# Reading an antibody interface on an ArsR family regulator

The surface covered here spans helices, strands and connecting loops of an ArsR family transcriptional regulator from Limisphaerales. The binder is an antibody Fv. All structures and binding effects below are model predictions, not experimental findings.

Target sequence: MHLEPHLLSCLDRLHPHLAREEVLTLEVNAWLSRPVTLTEVRRLLHRFEQQGWVVGVRAQAGHTLWKITSAGRAVLAEWELGL

Starting antibody: VH: EVKLEESGGGLVQPGGSMKLSCAASGFEFENYQMDWVRQSPEKGLEWVAEIKSKKSNGAIHYAESVKGRFTVSRDDSKSSVYLQMNSLRAEDTGIYYCSGDDFNYWGQGTLVTVSA VL: QVVLTQSPGIMSASPGEKVTITCSASSSIAYVYWFQQKPGTSPKLWIYSTSNLQSGVPARFRGSGSGTSYSLTISRMEAEDAATYYCQQVSPRSVTFGGGTKLEIK

Folding the sequences together gives this model.
Amino acid sequence: MHLEPHLLSCLDRLHPHLAREEVLTLEVNAWLSRPVTLTEVRRLLHRFEQQGWVVGVRAQAGHTLWKITSAGRAVLAEWELGL
Amino acid sequence: EVKLEESGGGLVQPGGSMKLSCAASGFEFENYQMDWVRQSPEKGLEWVAEIKSKKSNGAIHYAESVKGRFTVSRDDSKSSVYLQMNSLRAEDTGIYYCSGDDFNYWGQGTLVTVSA
Amino acid sequence: QVVLTQSPGIMSASPGEKVTITCSASSSIAYVYWFQQKPGTSPKLWIYSTSNLQSGVPARFRGSGSGTSYSLTISRMEAEDAATYYCQQVSPRSVTFGGGTKLEIK
Repeated sequence: MHLEPHLLSCLDRLHPHLAREEVLTLEVNAWLSRPVTLTEVRRLLHRFEQQGWVVGVRAQAGHTLWKITSAGRAVLAEWELGL
Repeated sequence: EVKLEESGGGLVQPGGSMKLSCAASGFEFENYQMDWVRQSPEKGLEWVAEIKSKKSNGAIHYAESVKGRFTVSRDDSKSSVYLQMNSLRAEDTGIYYCSGDDFNYWGQGTLVTVSA
Repeated sequence: QVVLTQSPGIMSASPGEKVTITCSASSSIAYVYWFQQKPGTSPKLWIYSTSNLQSGVPARFRGSGSGTSYSLTISRMEAEDAATYYCQQVSPRSVTFGGGTKLEIK
């Protein structure tokens, strides 16, 4: 239902391993009844970056790898406990 | 190899001012939040301030004990973070570390002594 | 503000003994982080997100807990484990550390 918690949760499960945008797109689409595009996932990752919840790291091949921050974990925990 | 190097510490009288610097290398500094943490025998480790990356709108937060007296800033072109400390008190005495990547990277620290 | 209270403040252990260090939070938190510091050196991240060992940390270390009660355990004390250990909590706008536990070797 909500892409934001699912995407952040995927990053949390992978931490400390960096994740490709394509992998994250596949992972979140496994949970969604309406799949999202790579472009939509990329846009949300940049919104999370604006909040300080994730960090983007440039790989050798020029693509971006992503990981969650401790602030992002704290936000995810607040969302999960608020249920 | 990631390196963080603090500088600018020393002896200062109460009420004085001091500016600390932290020079970073070995990682994409501009993408990371940076923190200042201080340490004293009486209080151990004490978080002082954070400054988020420019991509995170440079958001800043302070510990209550330093709010209004300390100012954190960063210069991504120099891969550096700074701590301006004003109205210094004896209880501000300690070793000041800069830290990055969710406290994964730490410098060696710089000693600040506030004494009459 | 969440207050983290570590116990004990100081302790000694013989080689091979099990060591448990606790960190109590004044209100419920989701995770704690643990740092090891030896004299004359900077803190090192040791355990992240309550139970995950940082790379290079010996398997004899364990982190556990939830809510307001967290612990760091060493299954068999070794001389190199003598250090001060700090727990930490991170919130979206602030960071707090426990007061530290100094662990000495007998």

Antibody residues are marked HC (heavy chain) or LC (light chain) and numbered sequentially along each chain; unmarked residues belong to the target. Each variant is built on and compared with the parent sequence, the best design so far.

## LC tyrosine 48 to methionine

Problem: LC Tyr48, a framework residue, rests against His15. In which direction does methionine shift predicted affinity?

Solution: Sharply downward, and the model cannot place the antibody reliably. Losing ring-to-ring packing may matter in this parent sequence, but the contacts do not establish a cause.

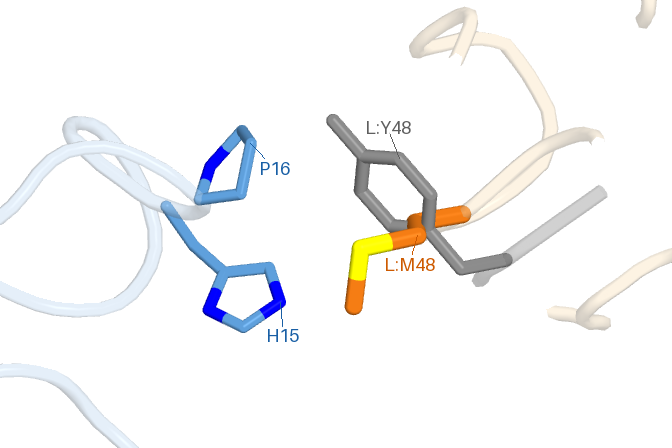
LC tyrosine 48 to methionine near His15 and Pro16, with the old side chain gray, the new one orange and target residues blue. Throughout, dashed lines are the polar contacts of just the one model drawn; the discussion ignores those that don't recur across predictions.

## HC glutamate 28 to tryptophan, LC serine 49 to leucine

Problem: HC Glu28 grazes Val57 and Arg58, while LC Ser49 hydrogen-bonds to Arg73. Does this variant show enhanced affinity?

Solution: No, predicted affinity is greatly diminished, with no dependable binding geometry. Leucine cannot replace serine's hydrogen bond and tryptophan adds bulk, so either could be responsible.

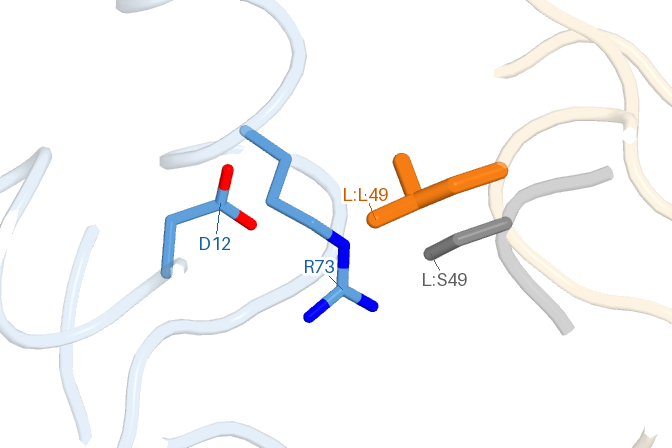
LC serine 49 to leucine, with Asp12 and Arg73.

## HC serine 56 to threonine, LC serine 49 to tyrosine

Problem: HC Ser56 hydrogen-bonds to the backbone of Glu49 and Gly52, and LC Ser49 to Arg73. These changes would impair recognition: true?

Solution: True, modelled recognition is badly impaired and the placement becomes uncertain. Both replacements keep a hydroxyl but are larger, suggesting limited room at one site or both.

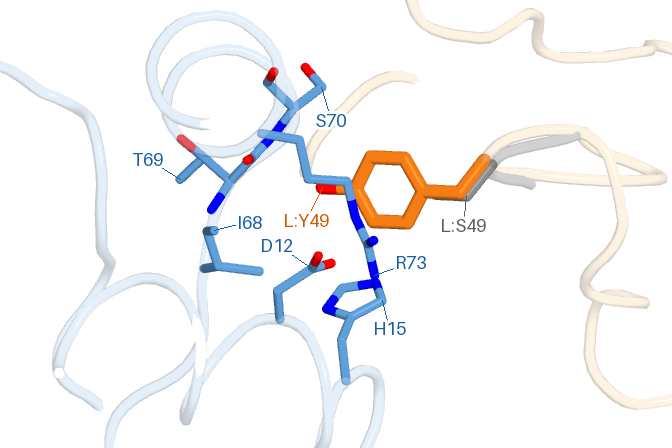
LC serine 49 to tyrosine, laid onto the parent's pose near Asp12, His15 and Arg73.

## LC asparagine 52 to lysine

Problem: LC Asn52, in CDR-L2, has no steady contact with the target. Would lysine be worth keeping?

Solution: Yes, predicted binding improves, and this becomes the parent sequence. LC Lys52 just reaches Asp12, and LC Pro92 gains packing against Glu78. A long, positive side chain plausibly suits the acidic neighbour, though the contact is faint.

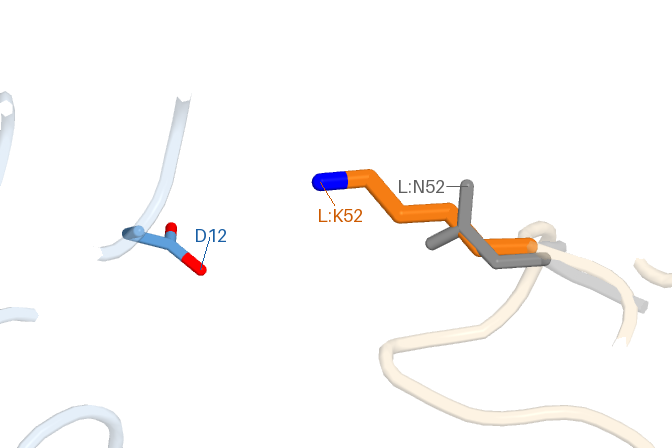
LC asparagine 52 to lysine, beside Asp12.

## HC aspartate 102 to tyrosine, LC tyrosine 33 to glutamine

Problem: HC Asp102 lies against Thr69 and Ser70, hydrogen-bonds to Ser70's backbone and side chain, and forms a salt bridge with Arg73. LC Tyr33 hydrogen-bonds to Arg73. What verdict would you give the pair?

Solution: Very unfavourable; computed binding falls steeply and no trustworthy complex emerges. A bulky, neutral ring probably cannot reproduce aspartate's polar network, although glutamine may contribute.

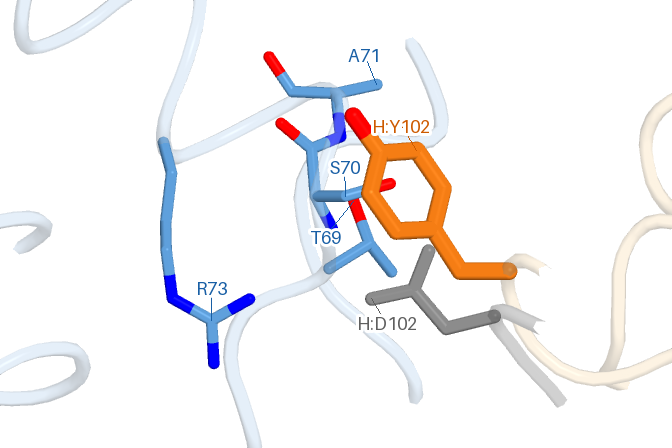
HC aspartate 102 to tyrosine, laid onto the parent's pose near Thr69, Ser70 and Arg73.

## HC asparagine 31 to phenylalanine, HC lysine 55 to asparagine

Problem: HC Asn31 brushes Val55 and Gly56. HC Lys55 packs against Glu49 and forms a salt bridge with it. Which way does affinity move?

Solution: Strongly upward in the prediction, and both changes are carried forward. HC Phe31 covers Val57 and Arg58, while HC Asn55 packs against and hydrogen-bonds to Glu49. HC Glu28 and HC Tyr32 also settle against Val57. HC Ser56 loses its bond to Gly52, and LC Pro92 leaves Glu78. Burying the strand's hydrophobic face may drive the gain, but neither change is tested alone.

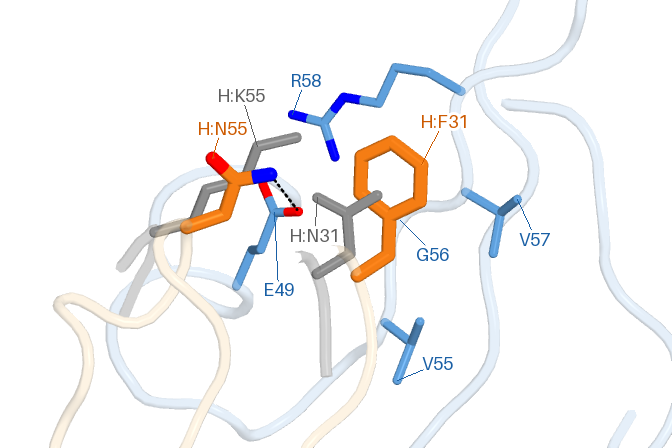
HC asparagine 31 to phenylalanine and HC lysine 55 to asparagine, with Glu49, Val57 and Arg58.

## LC tyrosine 33 to aspartate

Problem: LC Tyr33 hydrogen-bonds to Arg73. Does aspartate enhance affinity?

Solution: No, predicted affinity is comparable, so the parent sequence stays. LC Asp33 only skims Ser70, but LC Tyr31 gains a hydrogen bond to that residue's backbone, perhaps compensating for the lost one.

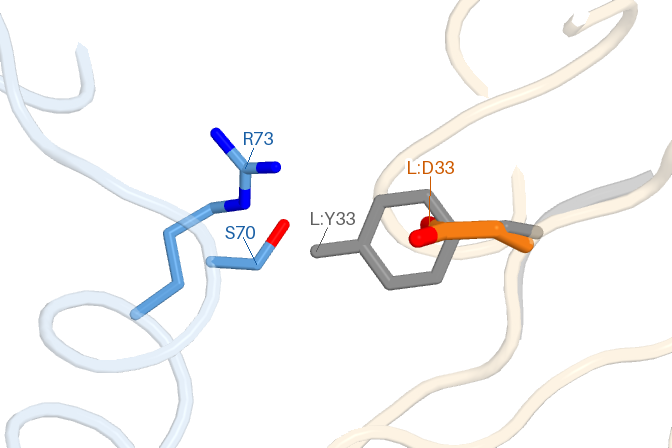
LC tyrosine 33 to aspartate, with Ser70 and Arg73.

## HC asparagine 55 to serine, HC serine 56 to alanine

Problem: HC Asn55 packs against and hydrogen-bonds to Glu49, whose backbone bonds to HC Ser56. Is it true that these changes would impair recognition?

Solution: True, modelled recognition declines. HC Ser55 keeps both kinds of contact, while HC Ala56 merely leans on Gln50. The missing backbone hydrogen bond is the likelier cost, since alanine has no hydroxyl.

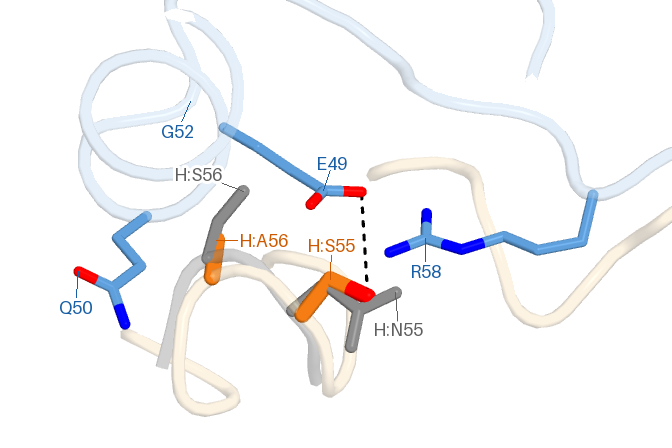
HC asparagine 55 to serine and HC serine 56 to alanine, near Glu49, Gln50 and Gly52.

## HC tyrosine 32 to lysine, LC tyrosine 33 to proline

Problem: HC Tyr32 covers Val55 and Val57, and LC Tyr33 hydrogen-bonds to Arg73. Would this pair be worth adopting?

Solution: No, predicted binding declines severely, leaving no reliable arrangement. Lysine brings charge to a hydrophobic patch, and proline may distort the antibody backbone; their effects cannot be separated.

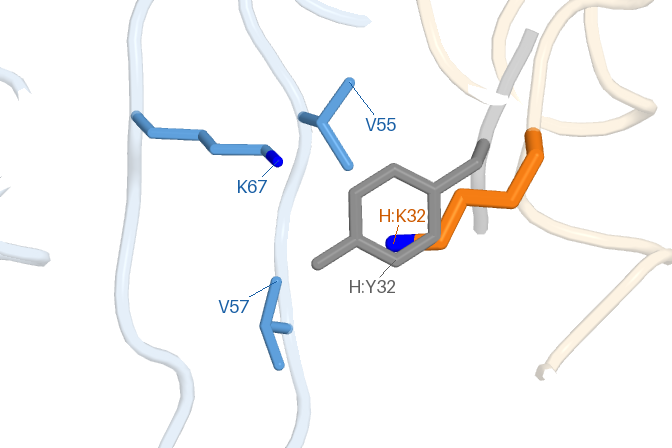
HC tyrosine 32 to lysine, with Val55, Val57 and Lys67.

## HC phenylalanine 31 to tyrosine

Problem: HC Phe31 sits against Val57 and Arg58. What is your verdict on tyrosine?

Solution: Neutral; computed binding is essentially flat, and phenylalanine stays. HC Tyr31 covers the same residues, suggesting that the ring does the work and the hydroxyl adds little.

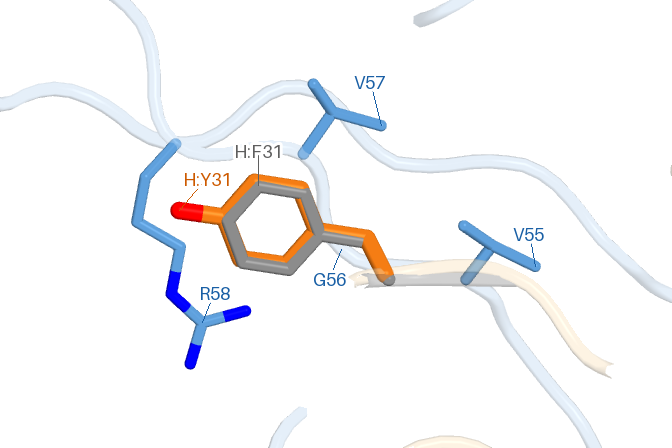
HC phenylalanine 31 to tyrosine, beside Val57 and Arg58.

## HC asparagine 55 to lysine, HC glycine 58 to leucine

Problem: HC Asn55 packs against and hydrogen-bonds to Glu49; HC Gly58 makes no lasting target contact. Predict the direction of the affinity shift.

Solution: Downward; affinity likely drops. HC Lys55 touches Glu49 without a hydrogen bond or salt bridge, and HC Leu58 finds no steady partner. Either the lost bond or a loop strained by replacing glycine could explain it.

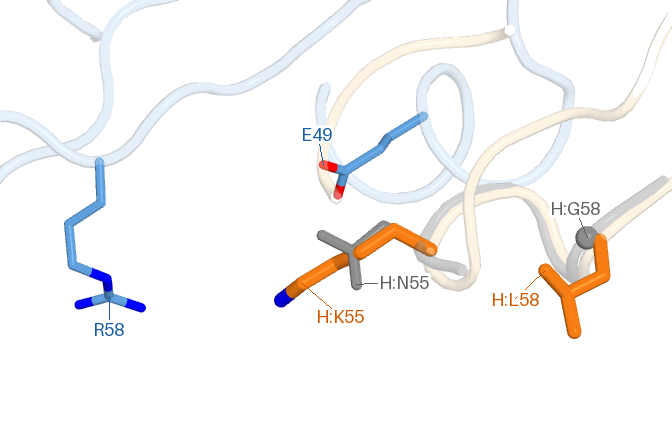
HC asparagine 55 to lysine and HC glycine 58 to leucine, with Glu49 and Arg58.

## LC serine 28 to glycine, LC tyrosine 48 to methionine, LC proline 92 to arginine

Problem: LC Tyr48 rests on His15, while LC Ser28 and LC Pro92 lack steady target contacts. Does this variant show enhanced affinity?

Solution: Yes, predicted affinity is enhanced, and all three changes enter the parent sequence. LC Arg92 lies along Val75 and Glu78, forming a salt bridge with the latter. LC Gly28 grazes Leu83, and LC Met48 keeps the His15 packing. Arginine is a plausible contributor, though not isolated. Methionine fared poorly alone earlier, so its effect apparently depends on the surrounding sequence.

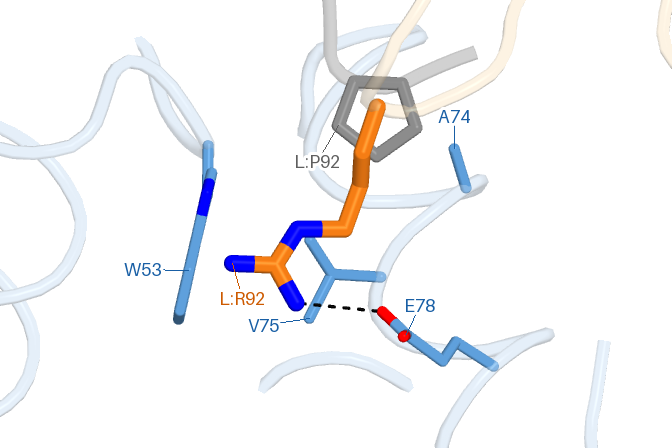
LC proline 92 to arginine, with Val75 and Glu78.

## HC aspartate 102 to leucine, LC alanine 30 to tyrosine

Problem: HC Asp102 nestles against Thr69 and Ser70, hydrogen-bonding to the latter. LC Ala30 lightly touches Ala77, Leu81 and Leu83. Recognition would suffer: true?

Solution: True, predicted recognition suffers greatly, and the docking is uncertain. Leucine approximates aspartate's shape but its side chain cannot hydrogen-bond. Tyrosine may also crowd the nearby helix.

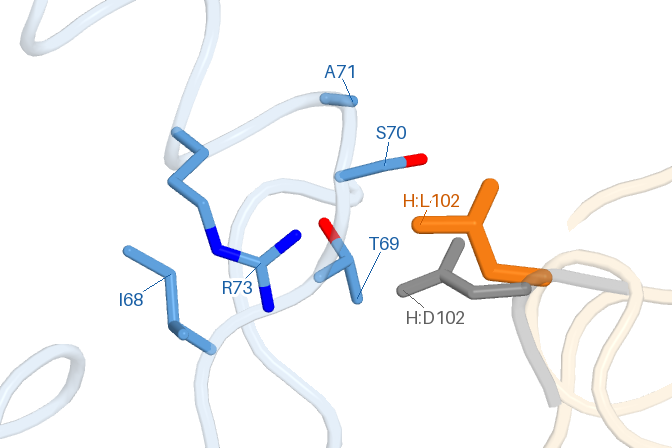
HC aspartate 102 to leucine, laid onto the parent's pose near Thr69, Ser70 and Arg73.

## HC phenylalanine 31 to methionine, HC aspartate 102 to tyrosine, LC serine 49 to phenylalanine

Problem: HC Phe31 covers Val57 and Arg58, HC Asp102 engages Thr69 and Ser70, and LC Ser49 now only brushes Arg73. Are these changes worth keeping?

Solution: No, computed binding falls heavily, with no credible placement. Losing the Ser70 hydrogen bonds is a likely cause, but the variant also removes a well-packed ring and enlarges a small serine.

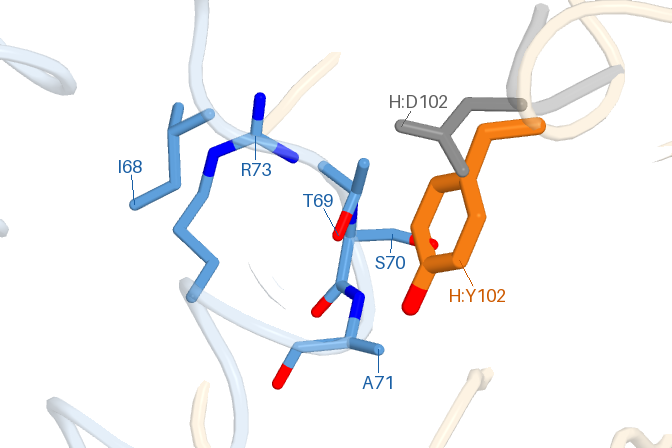
HC aspartate 102 to tyrosine, laid onto the parent's pose near Ile68, Thr69 and Ser70.

## HC aspartate 102 to tyrosine, LC lysine 52 to arginine, LC serine 91 to glycine

Problem: HC Asp102 holds Thr69 and Ser70, LC Lys52 now hydrogen-bonds to the His15 backbone, and LC Ser91 skims Ala74. What is your verdict?

Solution: Very unfavourable; predicted binding drops far, and the model settles on no convincing complex. The LC changes look milder, so suspicion again falls on losing aspartate.

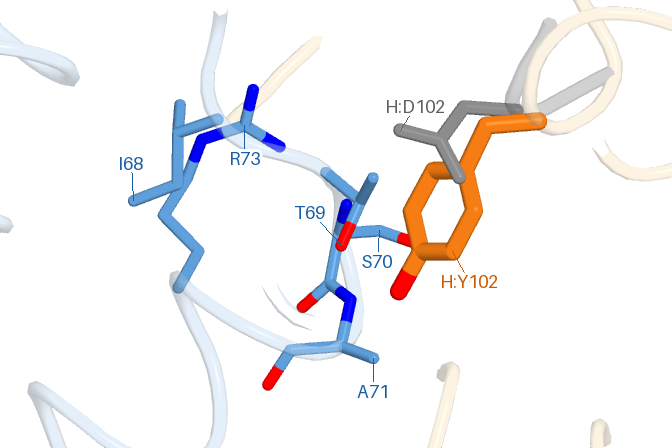
HC aspartate 102 to tyrosine, laid onto the parent's pose near Ser70, Ala71 and Arg73.

## HC phenylalanine 31 to leucine, HC tyrosine 32 to phenylalanine

Problem: HC Phe31 covers Val57 and Arg58, and HC Tyr32 covers Val55 and Val57. Which way does affinity shift?

Solution: Downward, the model predicts. HC Leu31 retains only Val57, HC Phe32 only Val55, and HC Glu28 leaves Val57. New hydrogen bonds (HC Ser56 to the Gly52 backbone, LC Tyr31 to Asp12) and LC Met48 packing against Pro16 apparently cannot offset the thinner coverage of the strand.

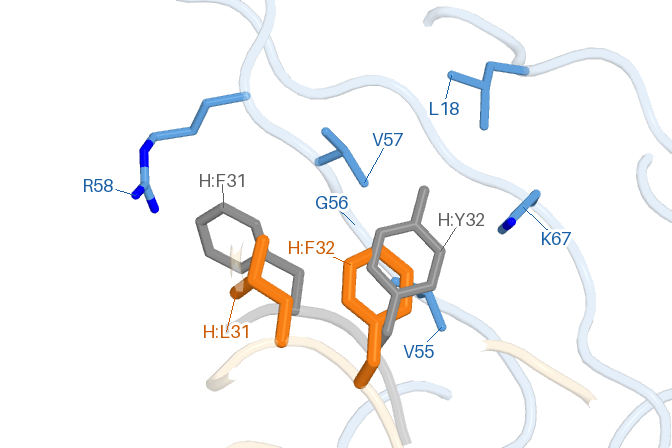
HC phenylalanine 31 to leucine and HC tyrosine 32 to phenylalanine, with Val55, Val57 and Arg58.

## HC phenylalanine 31 to valine, HC asparagine 55 to lysine, LC arginine 92 to valine

Problem: HC Phe31 covers Val57 and Arg58, HC Asn55 rests against Glu49, and LC Arg92 packs along Val75 and pairs with Glu78. Is affinity enhanced?

Solution: No, predicted affinity is diminished. HC Val31 reaches only Val55, HC Lys55 still touches Glu49, and LC Val92 contacts Ala74 and Val75 without a salt bridge. HC Glu28 and HC Tyr32 both leave Val57. Those losses probably outweigh new backbone hydrogen bonds from HC Glu28 to Arg58 and LC Lys52 to Asp12.

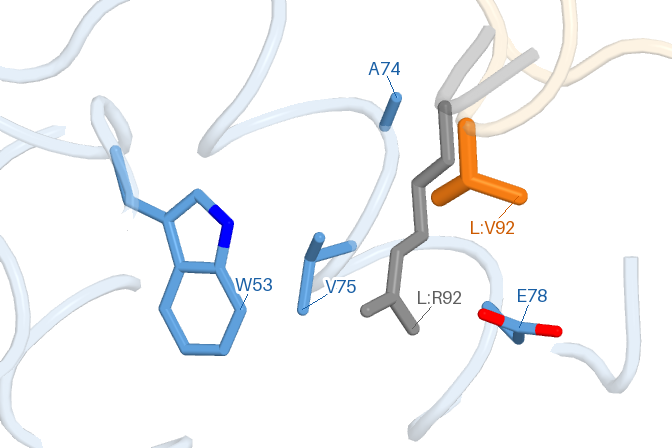
LC arginine 92 to valine, with Ala74, Val75 and Glu78.

## What this target wants from a binder

The best design carries HC Phe31, HC Asn55, LC Gly28, LC Met48, LC Lys52 and LC Arg92. It is predicted to bind far better than the start, with a confidently modelled interface.

Final antibody: VH: EVKLEESGGGLVQPGGSMKLSCAASGFEFEFYQMDWVRQSPEKGLEWVAEIKSKNSNGAIHYAESVKGRFTVSRDDSKSSVYLQMNSLRAEDTGIYYCSGDDFNYWGQGTLVTVSA VL: QVVLTQSPGIMSASPGEKVTITCSASSGIAYVYWFQQKPGTSPKLWIMSTSKLQSGVPARFRGSGSGTSYSLTISRMEAEDAATYYCQQVSRRSVTFGGGTKLEIK

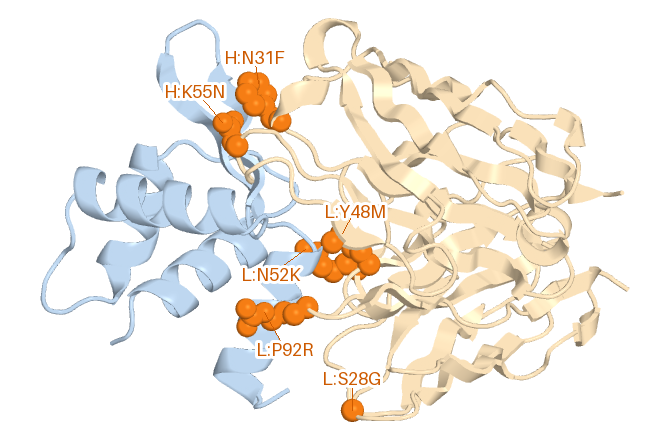
The whole final complex, with the target pale blue, the antibody pale orange and side chains that differ from the start as orange spheres.

The predictions favour aromatic cover over Val55, Val57 and Arg58, from phenylalanine or tyrosine at HC 31 and tyrosine at HC 32. At Glu49 they favour small polar partners, HC Asn55 and HC Ser56. HC Asp101 pairs with Lys67, though it is never varied, and HC Asp102 hydrogen-bonds to Ser70.

On the light chain, they favour long, positive side chains: LC Lys52 near Asp12 and His15, and LC Arg92 at Glu78. LC Tyr31 and LC Tyr33 meet Arg73, although the latter tolerates aspartate. LC Val90 rests against Ser70, and LC Met48 against His15, with no evidence that methionine itself helps.

The predictions argue against replacing HC Asp102 with tyrosine or leucine, enlarging LC Ser49, or giving up the ring at HC 31. Each warning comes from variants with several changes, so it rests on a recurring pattern rather than an isolated test.